Fitting a minibinder to an archaeal Trm112 family protein

An exposed strand edge poses a double chemical problem. Its backbone offers hydrogen bonds that water already satisfies, while the oily and charged side chains around it need partners of different kinds. This site, on a Trm112 family protein from a Nitrososphaerota archaeon, combines such an edge with neighboring helices and loops.

The target sequence is: MQEFCLDYLRCINCKATLELQIFERTDEVDEGLFHCLQCKRRYPIISSIPFLIKDLPSYFSIRTELGGHLMLESKNEQLRSFIKESLQKIERCKKILQS

The 63-residue starting binder is: QNLFYFHIKKFPFKRKGKKVYIYHFSFKAKNGRSHRVIIEGDDDDDDDVIYRAYLIKRKLANQ

Modelled complex:
């Protein structure tokens, strides 16, 4: 993700501006987290793609192969922990996390 | 760098009985770089989400 995208993206819950935490970068942000200062929601950047989704586990339950692939590709431990916590909120994803 | 390609994919997504949409915004620059943003929104958010994606598009096109 290009860093300038931060200026044009908003929290999808409360429409406030976002703060960017960068975990991995090249010429763009490869891994990171958006933080909403107002509602405290977090939105991941995984493989250079921002996922502005309130219920990431529900999204990956439809896109299960993608969710597993992104979990395996993620290098940063904070990001991996965030993805894992998101997936653990849905019982049907428990098997993936225990593998 | 000028954009070669800008594509919007919108599909329905159901969360806890509420109907929402997932937008896949895909941008490809003429230098071959690809960019993607994935955004959840409801029907009331369509214009704002699309507008902000167009702002990103314009910024990418002017690099």
């Amino acid at each position: 993700m290009q860093e300038f995208c931060l200026d044009y993206l908003r929290c999808i819950n409360c429409k406030a501006t976002l703060e960017l935490q960068i975990f991995e970068r090249t010429d763009e942000v490869d891994e990171g987290l958006f933080h909403c200062l107002q509602c405290k929601r977090r939105y991941p950047i995984i493989s250079s793609i921002p996922f502005l989704i309130k219920d990431l586990p529900s999204y990956f339950s439809i896109r299960t192969e993608l969710g597993g692939h992104l979990m395996l590709e993620s290098k940063n431990e904070q990001l991996r922990s965030f993805i894992k916590e998101s997936l653990q909120k849905i019982e049907r994803c428990k098997k993936i996390l225990q593998s | 760098q000028n954009l070669f390609y800008f594509h919007i994919k919108k599909f329905p997504f159901k969360r806890k009985g509420k109907k929402v949409y997932i937008y896949h915004f895909s941008f490809k620059a003429k230098n071959g770089r690809s960019h993607r943003v994935i955004i959840e929104g409801d029907d009331d958010d369509d214009d704002d989400v699309i507008y902000r994606a167009y702002l990103i598009k314009r910024k990418l096109a002017n690099q």

Every structure and every verdict on binding here comes from computation, and none from measurement.

The binder has three strands and a helix. Its third strand pairs with the backbone of target Pro50 and Leu52, its first two strands face the target helix carrying Tyr59, and its own helix lies against target Phe4 and Tyr8. All substitutions are in the binder, and each design is built from, and compared with, the best design so far.

The first design combines F11E, H24Y and I56L. Phe11, in the first strand, grazes target Tyr59, and His24, in the second, hydrogen bonds to it. Ile56, in the helix, rests on target Phe4, Cys5, Tyr8 and Leu9. Adding these substitutions should make binding weaker in the model. Tyr24 keeps the hydrogen bond, but Glu11 finds no partner and Leu56 misses target Leu9. Lost packing may be the cost, though no single substitution can be blamed.

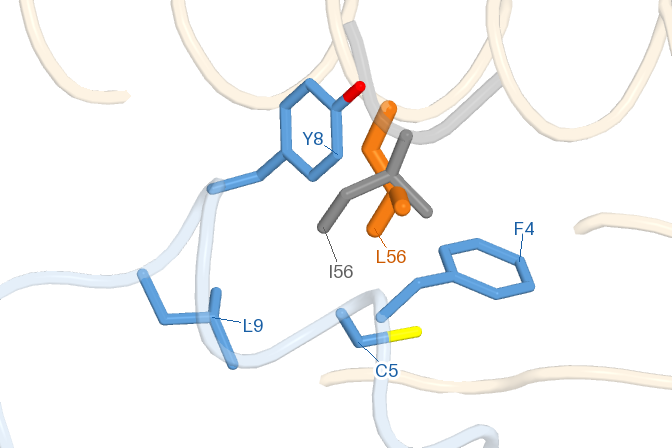
I56L beside target Phe4, Cys5, Tyr8 and Leu9, with the old side chain gray, the new one orange and target residues blue. Dashes in these pictures mark polar contacts in a single prediction; the text follows the consensus of the predictions, so the two can differ.

Next come K16F and E40W. Lys16 sits in a loop with no lasting target contact. Glu40, in the third strand, pairs its backbone with target Leu52, lies against target Ile12, Ile53 and Lys54, and hydrogen bonds to the Lys54 backbone. The pair is expected to lower affinity sharply. Phe16 stays free. Trp40 keeps the strand pairing but loses the bond to Lys54, and it takes over contacts with target Ser58 and Tyr59 from binder Phe13. A bulky ring is probably a poor replacement for a carboxylate that can accept a backbone hydrogen bond.

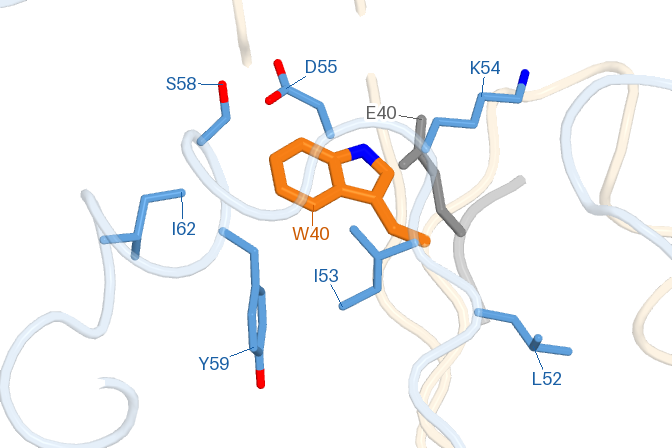
E40W among target Leu52, Ile53, Lys54, Ser58 and Tyr59.

I56E and K59R both alter the helix, where Ile56 covers the hydrophobic patch around target Cys5 and Leu9, and Lys59 lies along target Phe4 and Tyr8. Taken together, they appear to disfavor predicted binding strongly. The model cannot place this binder reliably, so there are no new contacts to read. Burying a charge at position 56 is a plausible cause, but Arg59 may contribute.

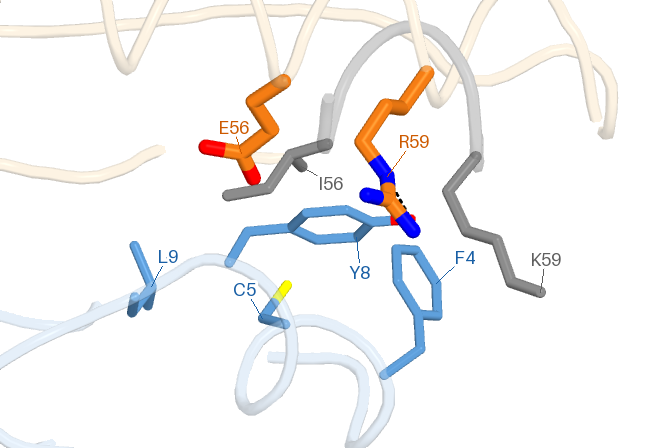
I56E and K59R with target Phe4, Cys5, Tyr8 and Leu9.

Another design pairs H35E with K59M. His35, in the third strand, touches target Gln2, and Lys59 leans on target Phe4 and Tyr8. The change is predicted to be roughly neutral for binding. Glu35 hydrogen bonds to Gln2 and reaches target Met1 and Cys5, but it also approaches target Glu28, whose like charge may cancel the gain. Met59 keeps both aromatic neighbors, suggesting that lysine serves here through its carbon chain.

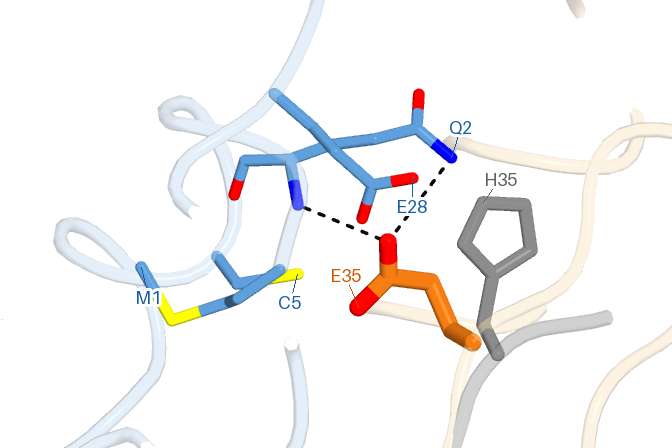
H35E near target Met1, Gln2, Cys5 and Glu28.

F11N, R15Q and E40L follow. Phe11 skims target Tyr59, Arg15 in the first strand lies against target Lys54 and Asp55, and Glu40 bonds to the Lys54 backbone. From what the model says, this set likely diminishes binding a great deal. Asn11 has no partner, and Gln15 finds the Asp55 backbone and target Ser58. Leu40 cannot hydrogen bond through its side chain, and binder His24 also loses its bond to target Tyr59. As with tryptophan, losing the acceptor at position 40 is a reasonable suspect.

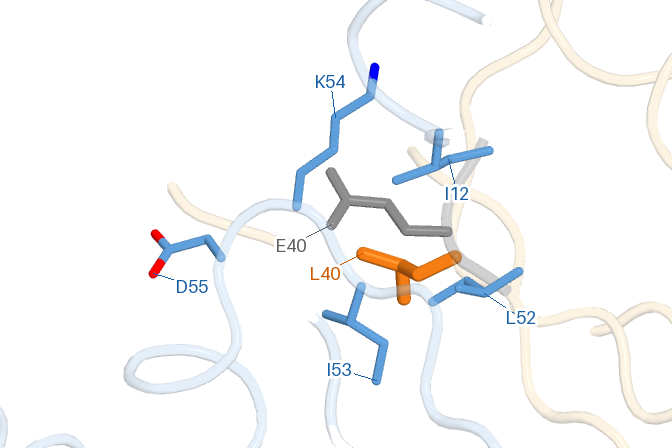
E40L beside target Ile12, Leu52, Ile53 and Lys54.

F13L and R52A both shrink side chains. Phe13, in the first strand, sits on target Ser58, Tyr59 and Ile62. Arg52, in the helix, touches target Tyr8 and the similarly charged Arg10. Making both substitutions should leave modelled binding little different. Leu13 reaches the same residues as phenylalanine, so an aromatic ring seems optional there. Ala52 only brushes Tyr8, perhaps giving up packing and repulsion in similar measure.

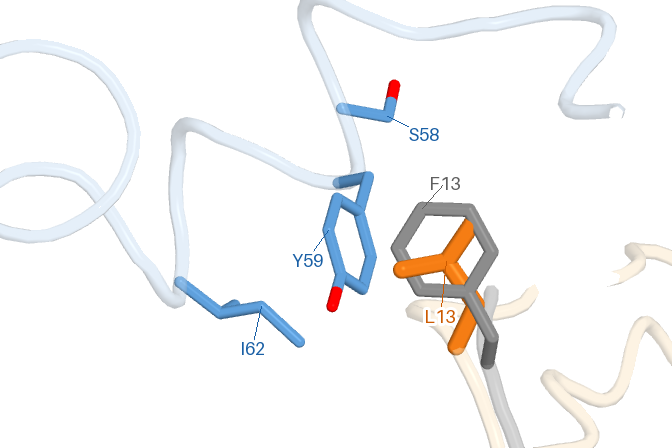
F13L against target Ser58, Tyr59 and Ile62.

The following design carries K16E and R52K. Lys16 is out of contact, while Arg52 lies on target Tyr8 and Arg10. These substitutions are expected to leave affinity essentially intact. Glu16 also engages nothing, which may be why reversing its charge is tolerated. Lys52 keeps Tyr8 and leaves Arg10, with no evident reward for escaping the like charge.

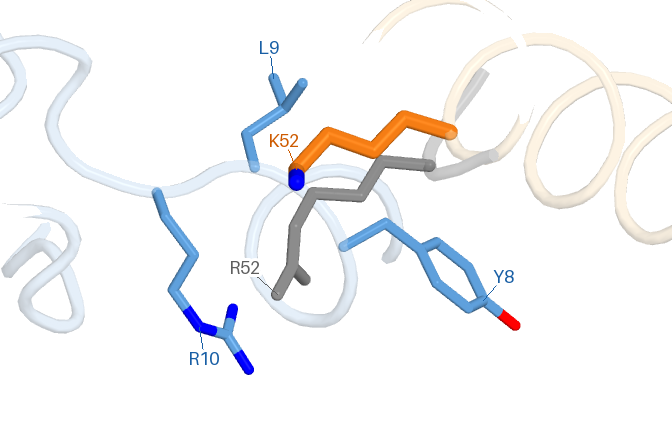
R52K near target Tyr8, Leu9 and Arg10.

Now consider E40D, D45G and L55F. Glu40 bonds to the backbone of target Lys54, Asp45 in a loop forms a salt bridge with target Lys15, and Leu55 in the helix touches target Tyr8. As a group, they appear to be binding-neutral in the prediction. Asp40 reproduces the contacts of glutamate, consistent with the carboxylate mattering more than its reach. Phe55 stays on Tyr8. Gly45 gives up its salt bridge, while binder Asp43 forms one with Lys54 that may compensate.

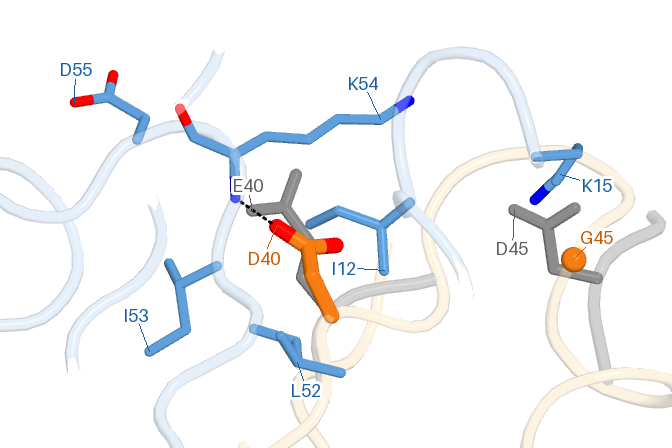
E40D and D45G with target Ile12, Lys15, Leu52 and Lys54.

E40D is then paired with R15K. Arg15 rests on target Lys54 and Asp55, and Glu40 holds the backbone of the same lysine. This change is predicted to hurt binding. Asp40 retains the hydrogen bond but no longer packs against Lys54, and the binder's new lysine leaves the target, although binder Lys14 gains a salt bridge with Asp55. Since aspartate is tolerated in the previous design, suspicion falls on losing arginine, whose packing may outweigh its unfavorable charge.

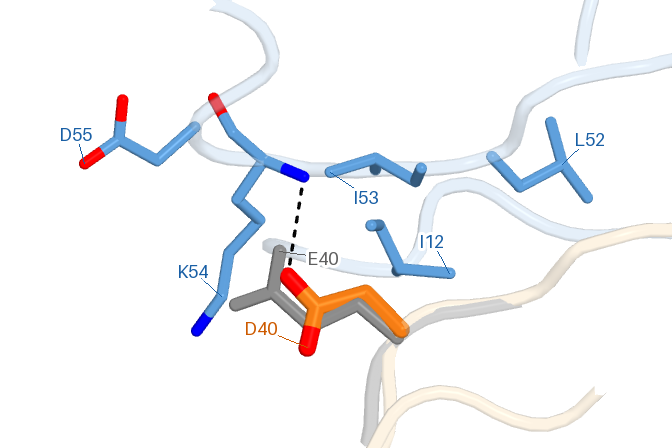
E40D beside target Ile12, Leu52, Ile53 and Lys54.

R33Y, E40Y and R52K arrive together. Arg33, in the third strand, forms a salt bridge with target Asp27, Glu40 bonds to the target Lys54 backbone, and Arg52 touches target Tyr8 and Arg10. According to the model, the combination likely diminishes binding severely, and no dependable arrangement of the complex emerges. R52K is tolerated earlier, which points toward the ring at position 40, the removal of the salt bridge, or both.

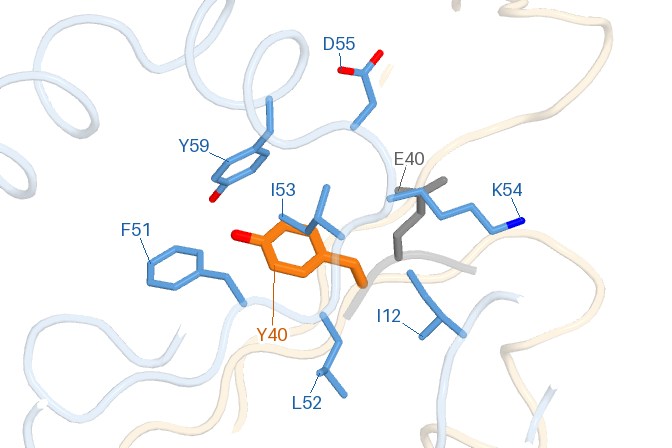
E40Y laid onto the earlier design's pose, near target Ile12, Leu52, Ile53, Lys54 and Tyr59.

The next set is H35F, D45E and R52T. His35 touches target Gln2, Asp45 pairs with target Lys15, and Arg52 meets target Tyr8 and Arg10. Adding these should make predicted binding neither much tighter nor much weaker. Phe35 trades Gln2 for target Met1 and Cys5, and Thr52 keeps Tyr8. Glu45 lets go of Lys15, but binder Asp48 takes over, suggesting that acids in this stretch can stand in for one another.

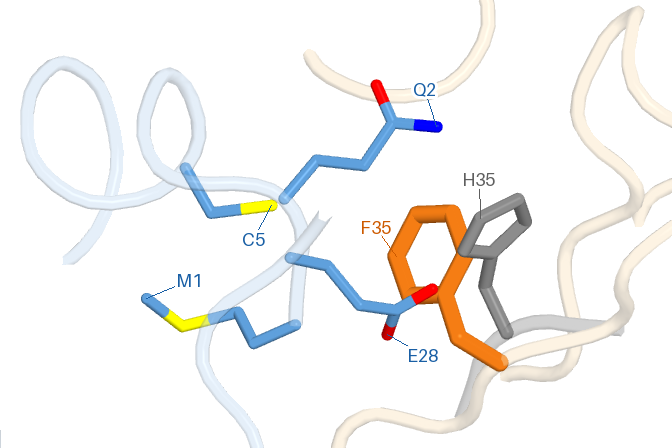
H35F near target Met1, Gln2, Cys5 and Glu28.

V37M, I39L and E40I all lie in the third strand. Val37 touches target Pro50, Ile39 touches target Leu52, and Glu40 bonds to the target Lys54 backbone. The trio is expected to lower affinity greatly. Met37 keeps Pro50, and Leu39 adds target Leu9. Ile40 stays paired with Leu52 but exchanges Lys54 for target Tyr59, which loses its bond to binder His24. Isoleucine generally suits strands, so the missing polar group is a likelier problem than backbone preference.

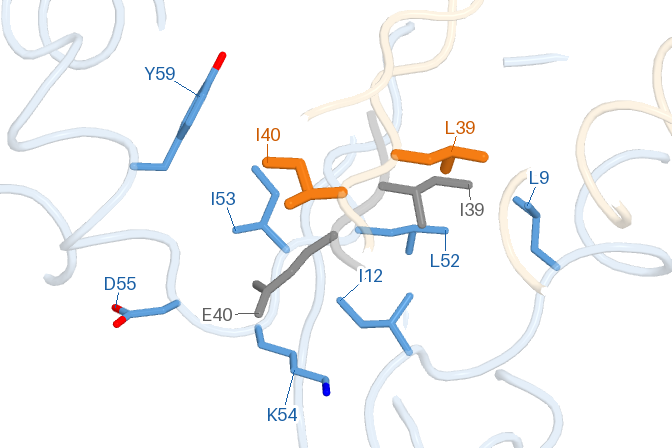
E40I and I39L with target Leu9, Leu52, Ile53, Lys54 and Tyr59.

Another design introduces F11Y, I38N and R52N. Phe11 lightly touches target Tyr59, and Arg52 lies on target Tyr8 and Arg10. Ile38, in the third strand, pairs with the backbone of target Pro50 and Leu52 while its side chain meets target Ile49, Phe51 and Ile53. In the model, these together appear to disfavor binding. Tyr11 has no steady partner, and Asn52 bonds to the Tyr8 backbone. Asn38 preserves the strand pairing and Phe51 but loses both isoleucines, plausibly because a small amide suits this oily surface poorly.

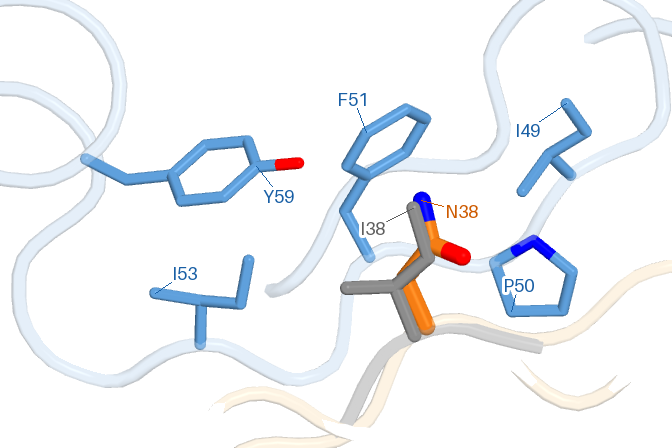
I38N facing target Ile49, Pro50, Phe51 and Ile53.

R33K, I38Q and I39L come next. Arg33 pairs with target Asp27, Ile38 covers target Ile49, Phe51 and Ile53, and Ile39 touches target Leu52. The change is computed to hurt binding. Lys33 retains the salt bridge, and Leu39 again adds target Leu9. Gln38 gains a hydrogen bond to target Tyr59 but, like asparagine, loses both isoleucines. A new polar bond apparently does not repay the lost hydrophobic packing.

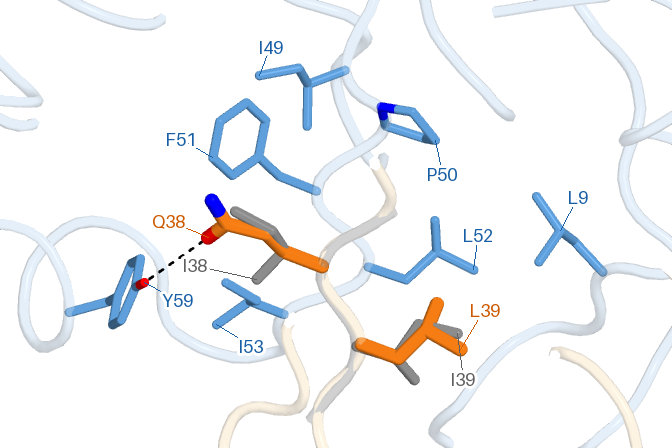
I38Q and I39L with target Leu9, Ile49, Phe51, Leu52, Ile53 and Tyr59.

The following design has K16N, I38V and L60F. Lys16 is free, Ile38 sits on the hydrophobic face of the target strand, and Leu60, in the helix, touches target Phe4. From what the model says, the set likely has little effect on binding. Asn16 remains free, and Phe60 adds target Gln2. Val38 loses target Ile49 but holds Phe51 and Ile53, and staying nonpolar may be why it fares better than the amides.

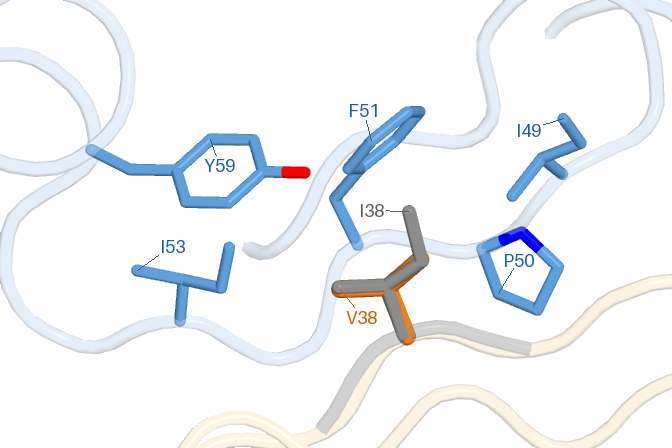
I38V facing target Ile49, Pro50, Phe51 and Ile53.

D45E and L60F are then combined. Asp45 forms the salt bridge with target Lys15, and Leu60 touches target Phe4. Adding the pair should make predicted binding tighter, and it becomes the best design so far. Glu45 has no steady contact, while Phe60 spans target Gln2 and Phe4. The broader ring is an attractive explanation, perhaps masked by the smaller Val38 in the previous design. However, each substitution has already appeared in a neutral design, so neither earns sole credit.

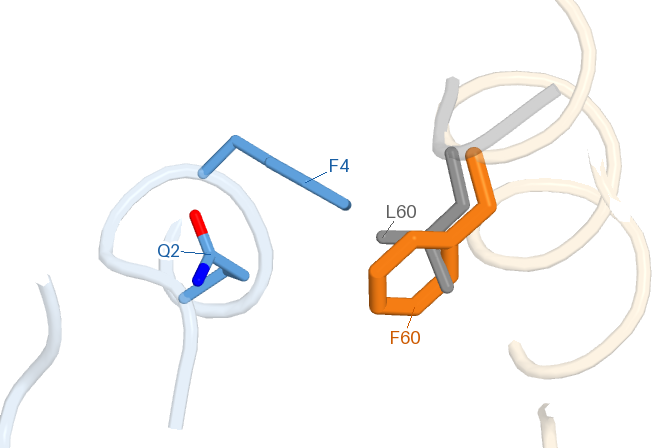
L60F beside target Gln2 and Phe4.

With Glu45 and Phe60 in place, the next design adds E40R and K59L. Glu40 still bonds to the backbone of target Lys54, and Lys59 lies on target Phe4 and Tyr8. These substitutions are expected to lower affinity steeply, and the model settles on no trustworthy binding geometry. Arginine probably fails to replace the acceptor and would bring positive charge toward Lys54. The earlier tolerance of methionine at position 59 makes leucine less suspect, without clearing it.

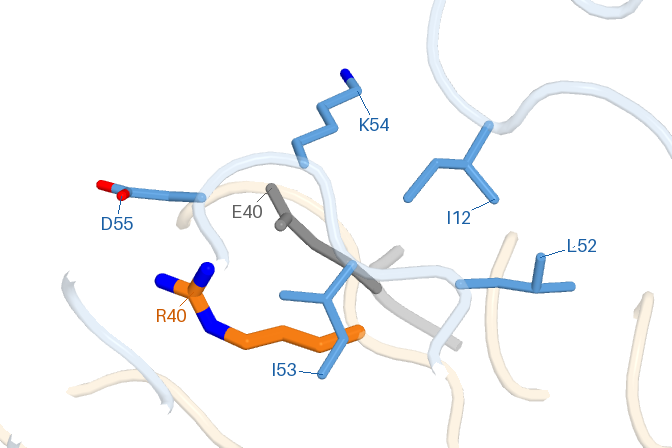
E40R with target Ile12, Leu52, Ile53, Lys54 and Asp55.

H24Y, A29M and I56L are tried on the same background. His24 bonds to target Tyr59, Ala29 in the second strand makes no lasting contact, and Ile56 now touches target Cys5, Tyr8 and Leu9. Taken together, they appear to favor modelled binding, and all three are carried forward. Tyr24 bonds to both Tyr59 and target Arg63, which may help. Met29 stays off the target, and Leu56 loses Leu9, while binder Phe60 gains Cys5 and binder Ile39 gains target Ile12. H24Y and I56L also belong to the weaker first design, so their value may depend on the accompanying residues, such as Phe11 or Phe60.

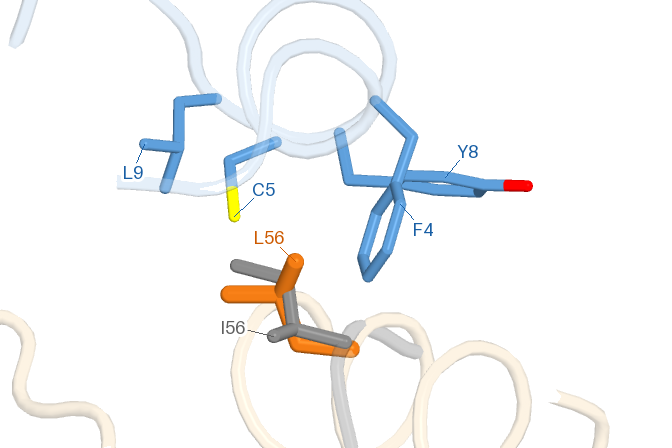
I56L beside target Phe4, Cys5, Tyr8 and Leu9.

D47P, V49I and R52T then modify the helix of that design. Asp47 and Val49 have no steady target partners, and Arg52 lies against target Arg10. The change is predicted to be about neutral for binding and is not kept. Pro47 and Ile49 of the binder stay out of contact, while Thr52 just reaches target Tyr8 and Leu9. Once more, removing the like charge brings no evident gain.

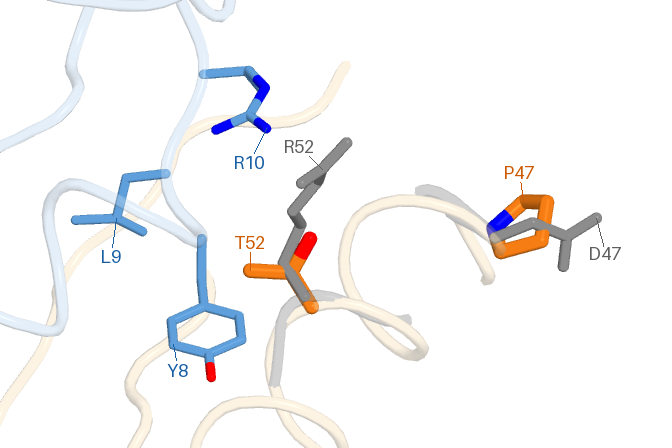
R52T and D47P with target Tyr8, Leu9 and Arg10.

The best design overall carries H24Y, A29M, D45E, I56L and L60F. It is predicted to bind far better than the starting binder, and its interface is modelled with confidence.

Its sequence is: QNLFYFHIKKFPFKRKGKKVYIYYFSFKMKNGRSHRVIIEGDDDEDDDVIYRAYLLKRKFANQ

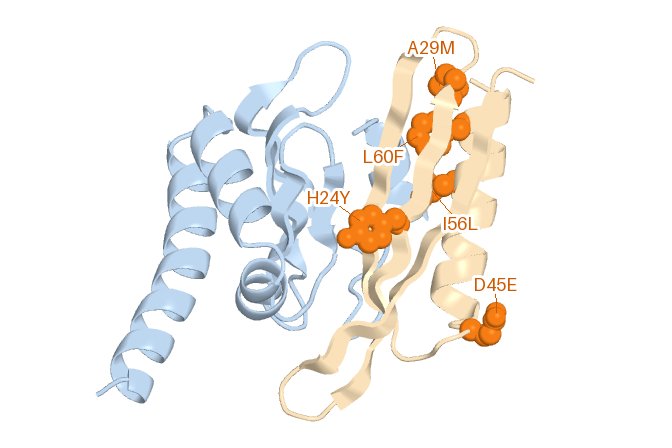
The final complex, with the target pale blue, the binder pale orange and the side chains that differ from the start as orange spheres.

The predictions favor a binder whose third strand pairs with target Pro50 and Leu52. They favor isoleucine or valine at binder position 38, over target Phe51 and Ile53, and a carboxylate at position 40 to meet the target Lys54 backbone. Every design with a polar amide at 38 does worse, and every design with a hydrophobic, aromatic or positive residue at 40 does far worse, although other substitutions always accompany them.

Around that strand, the predictions favor a hydrophobic side chain at binder position 13 against target Tyr59 and Ile62, arginine at 15, and a hydrogen-bonding ring at 24, where tyrosine can also reach target Arg63. On the binder helix, they favor nonpolar coverage of target Phe4, Cys5 and Tyr8, with leucine or isoleucine at 56, a long carbon chain at 59 and phenylalanine at 60. A charge at 56 looks best avoided. Binder positions 16, 35, 45 and 52 appear more forgiving, accepting quite different side chains with little predicted cost.